The target is a VapC9 PIN-like domain-containing protein from Parvarchaeum.

Target sequence: MNEVVIDTNIMVYCFDNKLDLKVLLDNSLQENFSLVTIKKCMDELIQIKRQDVHKFFLFYGIKIIDFNVYKNTDSSLLEYCKGKKCFLFTEDKDLRNNAIRLGIKTLSLNGRSVKITG

Starting binder sequence: NLEHALIMLYFRMFDALIDVYTGKAEDKEAVEEGKKNVEKYARSEKLSGSEIEKIKKIIKKADEFLEAFKKKDKKRMDKILDEMIVIVNAQ

Backbone model:
């Protein structure tokens, strides 16, 4: 089963725009998946004062991985995804480019659908 | 499947609660609609006893939240949202 690893900004964007992440991915991906984030991304929601988004995704029931190997969140995301069969879902161009260099498939938003790159 | 449909109704109701909590929504209409849809689903589908009890607890918390909103008690609204998170993830 593929993991779809989401970053902080995807959670904020989906919440703010009323996009149902599970529905969006179900419509766009042809395979089963599980939604995953790392604890650093959840912690970032609190740091940027988005407790609303934090509460919503706790209720929504994404899998939160306690993966804290680097100080930098992007580096921890890349290391988590490295060598796994997963998608990294991000709108950050630099993070996406780094993921592609490491052989990690990425997802990006395309209106009310998702585009695969990598 | 039936479990996925109920989860979607929970999300819509909880999203409406969050909009009230943040001040994005000025009234309780979306919350009441969310409650009604969950209750309708519970009446029309064969759910387990544990699922029905979870629904009852969630609806009760939504009612308590709306009372806190009427009193403008944001601290209690926040606590109730956290309690709902615990209830929905139980078991």

Every structure and binding outcome described here was computed rather than measured.

## Step 1: Thr22→Tyr

Substituting Thr22→Tyr in the binder's first helix reduced predicted binding. Threonine had rested against target Asp52, and tyrosine reached Gln51 as well. Binder Lys24 gained a salt bridge to Asp52, but binder Tyr21 lost touch with target Lys55. The larger ring may have displaced a useful contact, and the starting design was retained.

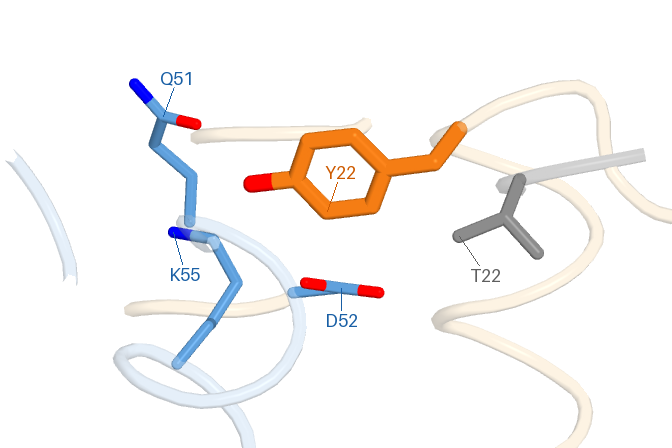
Thr22→Tyr near target Gln51, Asp52 and Lys55, with the old side chain gray, the new one orange and target residues blue. Only one of the repeated predictions is pictured each time, with dashes for its possible hydrogen bonds; the text follows the consensus of the predictions, so the two can differ.

## Step 2: Asp15→His

Predicted binding improved with Asp15→His, also in the first helix. Aspartate had formed a salt bridge with target Lys18. Histidine lay against the target's Lys18, Phe15 and Phe56 and hydrogen-bonded to the Phe15 backbone, while binder Phe11 gained contacts with target Lys18, Leu19 and Asp20. A largely uncharged side chain probably suited these aromatic neighbors better than an acid. His15 was carried forward.

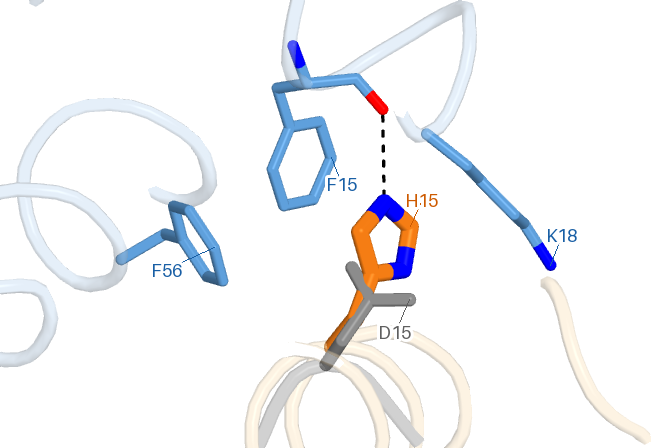
Asp15→His beside target Phe15, Lys18 and Phe56.

## Step 3: Phe14→Met + Asn89→Thr

Together, Phe14→Met + Asn89→Thr sharply reduced predicted binding, and the binder could no longer be placed reliably. In the first helix, Phe14 had met target Phe56 and Phe59; in the fourth, Asn89 had hydrogen-bonded to the backbone of target Leu58. Losing the ring or shortening the polar side chain could each have mattered. Neither substitution was kept.

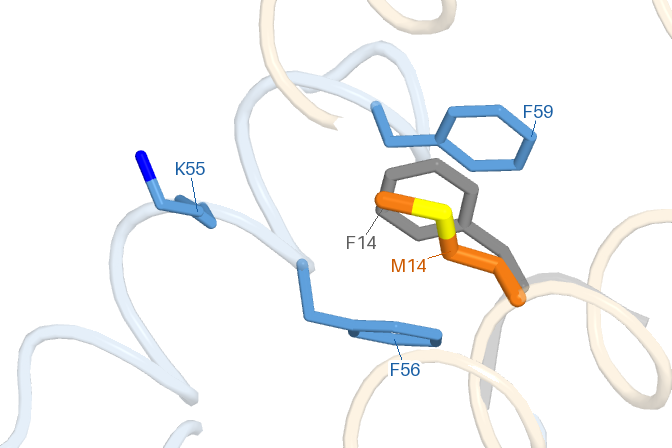
Phe14→Met with target Lys55, Phe56 and Phe59.

## Step 4: Ile18→Trp

Ile18→Trp caused a large reduction in predicted binding. This first-helix isoleucine had sat among target Phe15, Asp52 and Lys55, whereas the tryptophan variant had no dependable binding arrangement. The double ring was probably too bulky for the space.

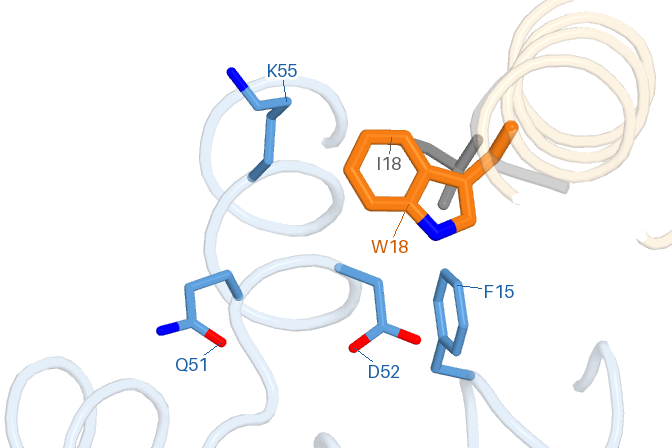
Ile18→Trp among target Phe15, Gln51, Asp52 and Lys55.

## Step 5: Ile18→Ser

With Ile18→Ser, predicted binding was greatly reduced. Serine only grazed target Asp52, and the binder shifted. Binder His4, Ile7 and Phe11 found new partners, but Phe11 left target Asp20 and Tyr60, and binder His15 left target Phe56. A small polar group apparently could not supply the nonpolar bulk that had seated the helix.

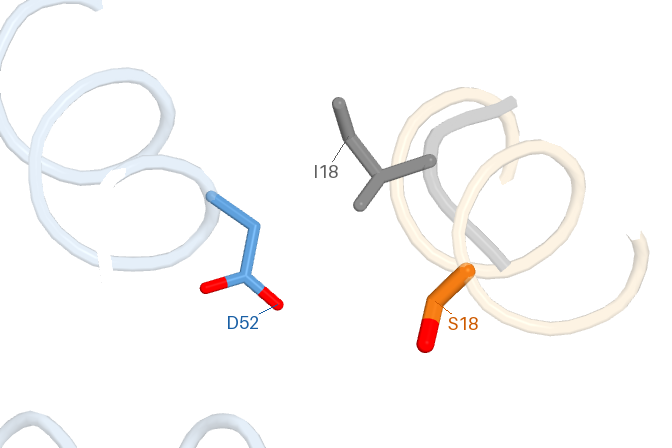
Ile18→Ser near target Asp52, with the old binder laid onto the new pose.

## Step 6: Lys24→His + Val88→Tyr

The pair Lys24→His + Val88→Tyr reduced predicted binding severely. Lys24, in a binder loop, had formed a salt bridge with target Asp52 while lying near the like-charged Arg50; histidine kept only a faint contact with Asp52. In the fourth helix, tyrosine touched target Phe59 as valine had. The lost bridge or the added bulk may have been responsible, and both substitutions were dropped.

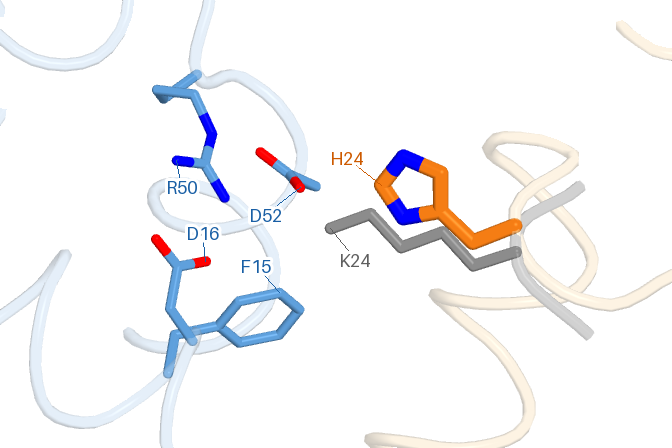
Lys24→His with target Phe15, Asp16, Arg50 and Asp52.

## Step 7: Ile18→Glu

Predicted binding fell steeply with Ile18→Glu, leaving no trustworthy model of the complex. Although target Lys55 offered a possible partner, glutamate would have brought a negative charge next to target Asp52 and Phe15. Like tryptophan and serine, it seemed a poor match for a site that suited a medium-sized hydrophobic side chain.

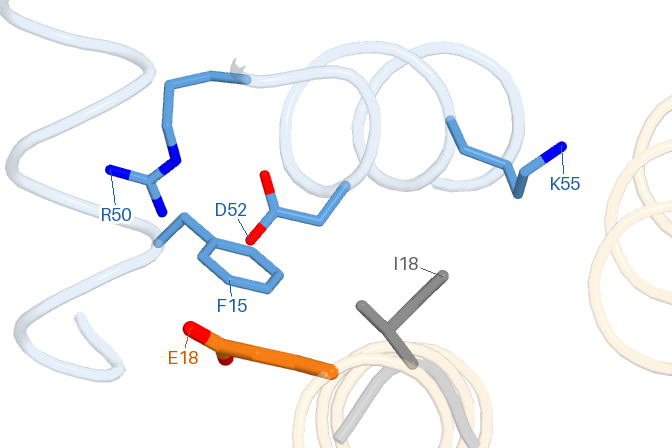
Ile18→Glu near target Phe15, Arg50, Asp52 and Lys55, with the variant laid onto the earlier design's pose.

## Step 8: Phe11→Pro

Phe11→Pro, in the first helix, improved predicted binding. Phenylalanine had touched target Lys18, Leu19, Asp20, Phe56 and Tyr60, while proline kept only Phe56 and Tyr60. Binder Phe14 gained contact with target Lys55 as binder Ile18 lost it, and binder His15 gave up its backbone hydrogen bond.

Proline usually strains a helix, and these contacts did not readily explain the gain. Its compact ring may have let the helix settle differently against the target's aromatics. Pro11 joined His15 in the best design so far.

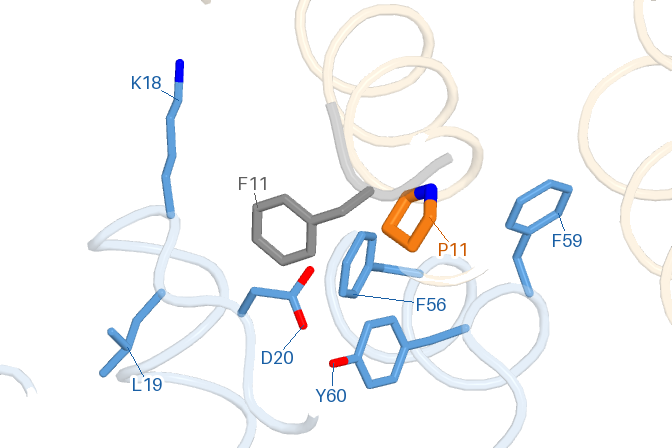
Phe11→Pro with target Lys18, Leu19, Asp20, Phe56, Phe59 and Tyr60.

## Step 9: Tyr10→Met + Ile58→Leu

Combining Tyr10→Met + Ile58→Leu improved predicted binding. These binder positions, in the first and third helices, touched target Phe59 both before and after. Flexible methionine and differently branched leucine may have fitted around the ring more comfortably, though their contributions could not be separated. Both were carried forward.

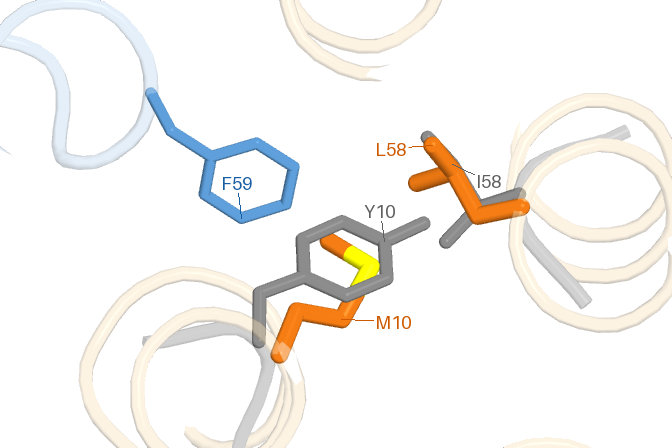
Tyr10→Met + Ile58→Leu around target Phe59.

## Step 10: Phe14→Leu

Replacing the ring through Phe14→Leu strongly reduced predicted binding. Leucine still met target Phe56 and Phe59 but no longer reached Lys55. Hydrophobicity alone was evidently insufficient here, perhaps because a broad, flat ring was needed to span the patch. Phe14 stayed.

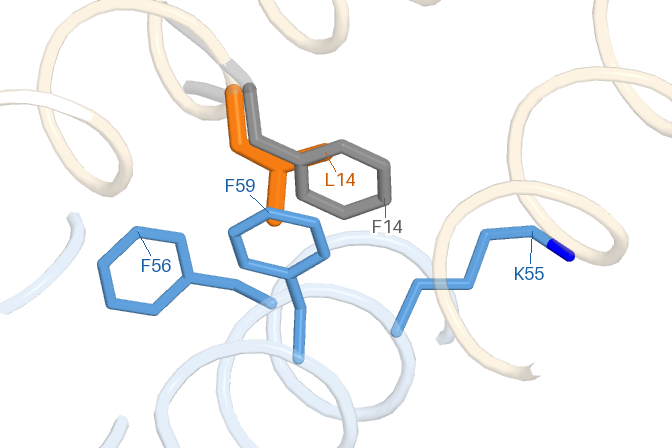
Phe14→Leu against target Lys55, Phe56 and Phe59.

## Step 11: Met8→Arg

Met8→Arg left predicted binding essentially unchanged. Both side chains, early in the first helix, leaned against target Val23. Arginine's hydrocarbon stem could plausibly stand in for methionine, and its charge found no salt bridge. The best design so far kept Met8.

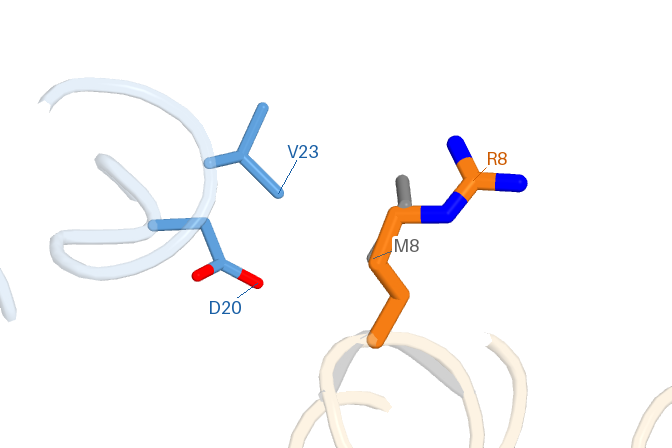
Met8→Arg near target Asp20 and Val23.

## Step 12: Pro11→Phe

The reversal Pro11→Phe reduced predicted binding. Phenylalanine added target Phe59 to proline's contacts with Phe56 and Tyr60, but binder Phe14 lost target Lys55. This mirrored step 8, suggesting that the smaller residue helped its neighbor sit well. Proline remained.

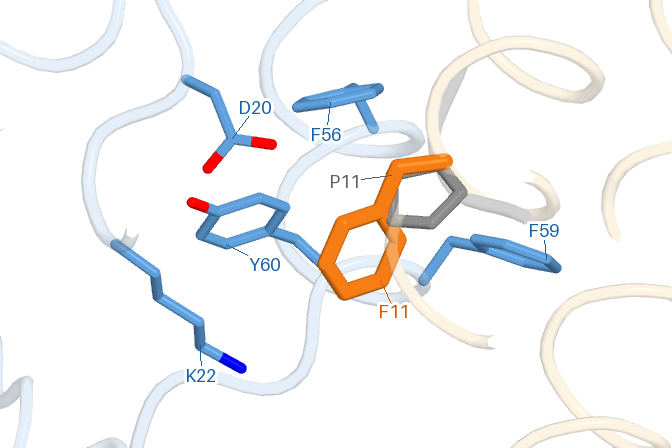
Pro11→Phe with target Asp20, Lys22, Phe56, Phe59 and Tyr60.

## Step 13: Val88→Ile

Predicted binding was about the same after Val88→Ile. Either branched side chain on the fourth helix touched target Phe59, so the extra carbon seemed to be accommodated without adding anything useful. Valine was retained.

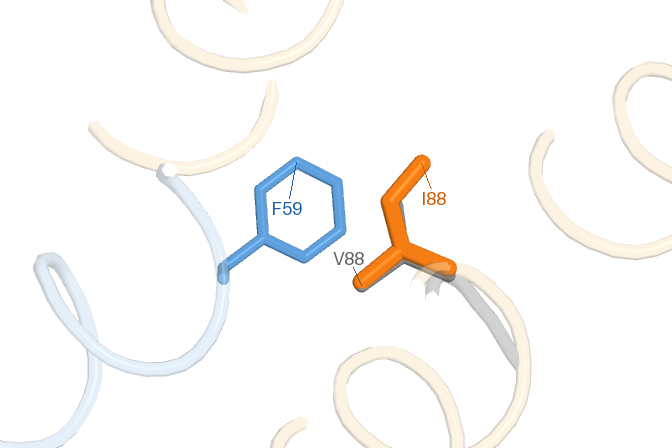
Val88→Ile beside target Phe59.

## Step 14: Phe14→Tyr + Lys24→Leu

Phe14→Tyr + Lys24→Leu made no appreciable difference to predicted binding. Tyrosine preserved the contacts with target Lys55, Phe56 and Phe59, and binder Met84 also reached Phe59. Leucine removed the loop's positive charge near target Arg50 but made no lasting contact. The result fitted a need for an aromatic ring at binder position 14, although opposing effects might have canceled. The pair was not adopted.

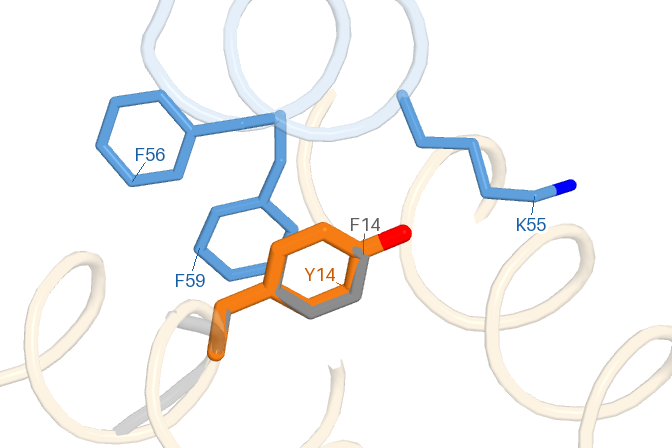
Phe14→Tyr against target Lys55, Phe56 and Phe59.

## Step 15: Pro11→Phe + His15→Leu

With Pro11→Phe + His15→Leu, predicted binding was reduced. Phenylalanine touched target Phe59 and Tyr60, leucine kept only target Phe15, and neither retained Phe56. Binder Tyr21 and Thr22 gained contacts with target Lys55 and Asp52, while binder Leu58 lost target Phe59. Since Pro11→Phe had been unfavorable alone, leucine's own effect remained uncertain. Both were discarded.

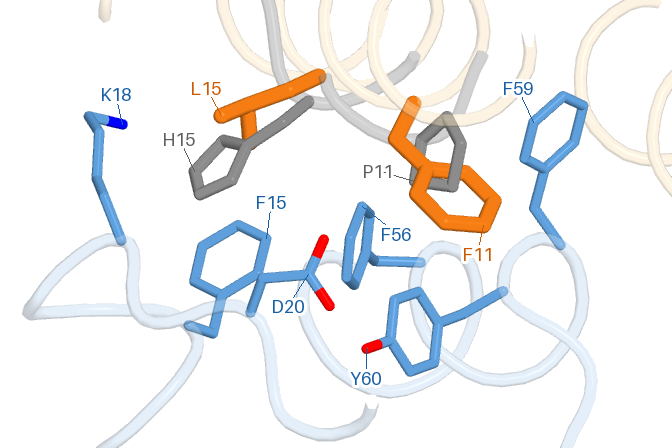
Pro11→Phe + His15→Leu with target Phe15, Lys18, Asp20, Phe56, Phe59 and Tyr60.

## Step 16: Ile18→Phe + Asp78→Lys

A large reduction in predicted binding followed Ile18→Phe + Asp78→Lys. Isoleucine had touched target Phe15, Asp52 and Phe56, whereas phenylalanine met Asp52 and Lys55. Reversing the charge in the fourth helix removed Asp78's salt bridge to target Lys55, and binder Phe14 and Leu81 also lost that lysine. Crowding and charge repulsion were both plausible causes, and neither substitution was kept.

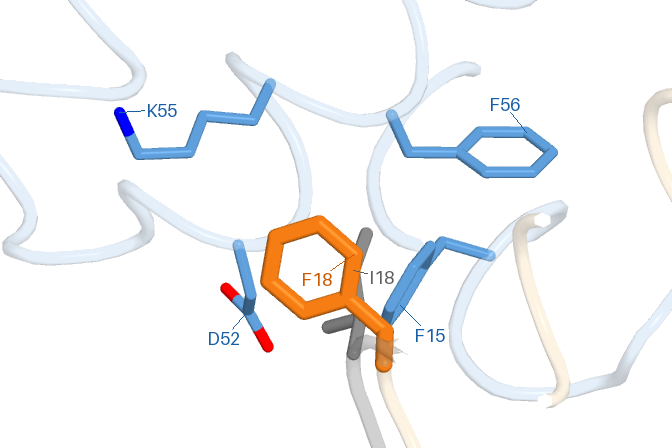
Ile18→Phe among target Phe15, Asp52, Lys55 and Phe56.

## Step 17: His15→Ser

His15→Ser left predicted binding roughly unchanged. Serine gave up target Phe15 but still touched Phe56 and hydrogen-bonded to target Lys18. Binder Lys24 traded one like-charged neighbor, target Arg50, for another, Lys18. The histidine ring thus seemed dispensable, and the gain in step 2 may have come from replacing the acid with a polar residue able to sit against Phe56. His15 was retained.

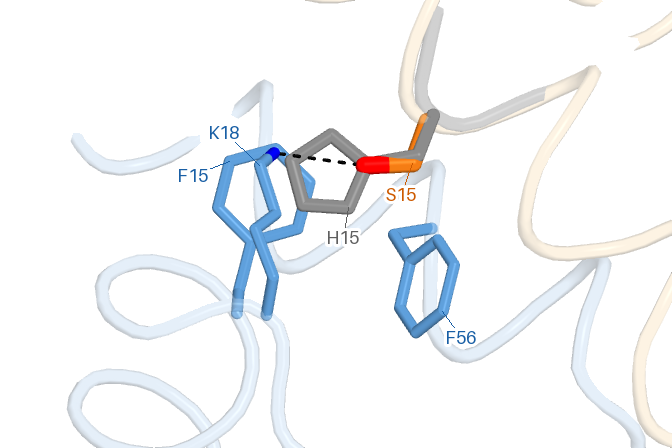
His15→Ser beside target Phe15, Lys18 and Phe56.

## Step 18: Phe14→Asn

Phe14→Asn drastically reduced predicted binding, and no convincing placement of the binder emerged. A short polar amide probably could not cover target Lys55, Phe56 and Phe59 as the ring had. The substitution was rejected.

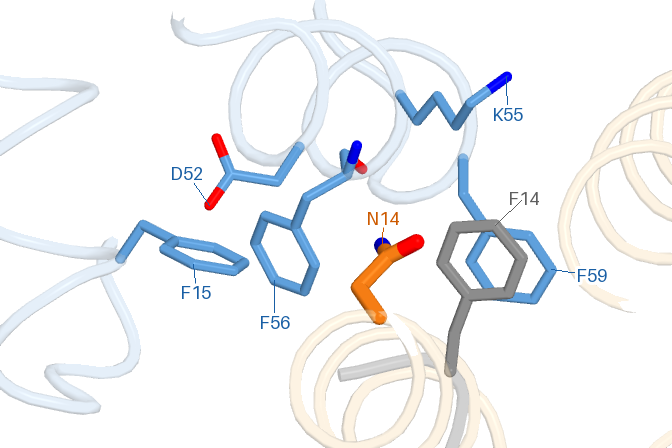
Phe14→Asn near target Phe15, Asp52, Lys55, Phe56 and Phe59, with the variant laid onto the earlier design's pose.

## The final design and the target's preferences

The best design overall came from step 9 and carried Tyr10→Met + Phe11→Pro + Asp15→His + Ile58→Leu. Its predicted binding was greatly improved over the start, and its interface was modelled with confidence.

Final binder sequence: NLEHALIMLMPRMFHALIDVYTGKAEDKEAVEEGKKNVEKYARSEKLSGSEIEKIKKLIKKADEFLEAFKKKDKKRMDKILDEMIVIVNAQ

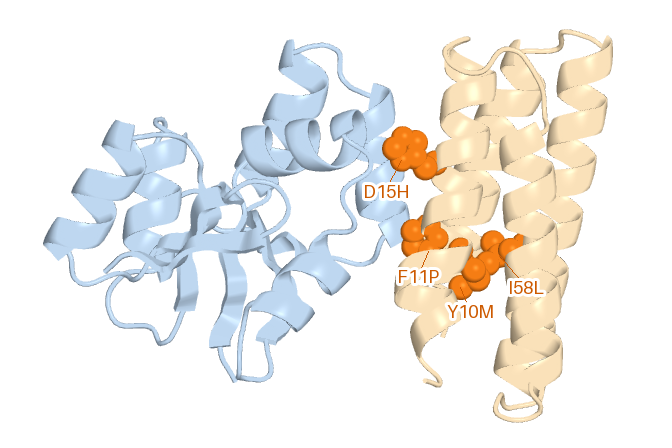
The whole final complex, with the target pale blue, the binder pale orange and the side chains that differ from the start as orange spheres.

The predictions favored close-fitting nonpolar side chains over the target's Phe15, Phe56, Phe59 and Tyr60. Binder positions 14 and 18 were especially demanding: 14 needed an aromatic ring, phenylalanine or probably tyrosine, and 18 did best with isoleucine. Position 11 preferred compact proline to phenylalanine, and position 15 preferred histidine or serine to aspartate.

Binder Met10, Leu58, Ile85 and Val88 surrounded target Phe59, with isoleucine also tolerated at 88. Around this core, binder Asp19 paired with target Lys18, binder Asp78 and Asp82 paired with target Lys55, and binder Asn89 bonded to the target Leu58 backbone. These polar contacts appeared worth preserving, although none was tested alone.

The predictions argued against non-aromatic residues at binder position 14, against very bulky, small polar or acidic residues at 18, and against tyrosine at 22. Overall, they favored side chains that fitted the aromatic patch and left their neighbors well seated, even when a larger residue could touch more of the target.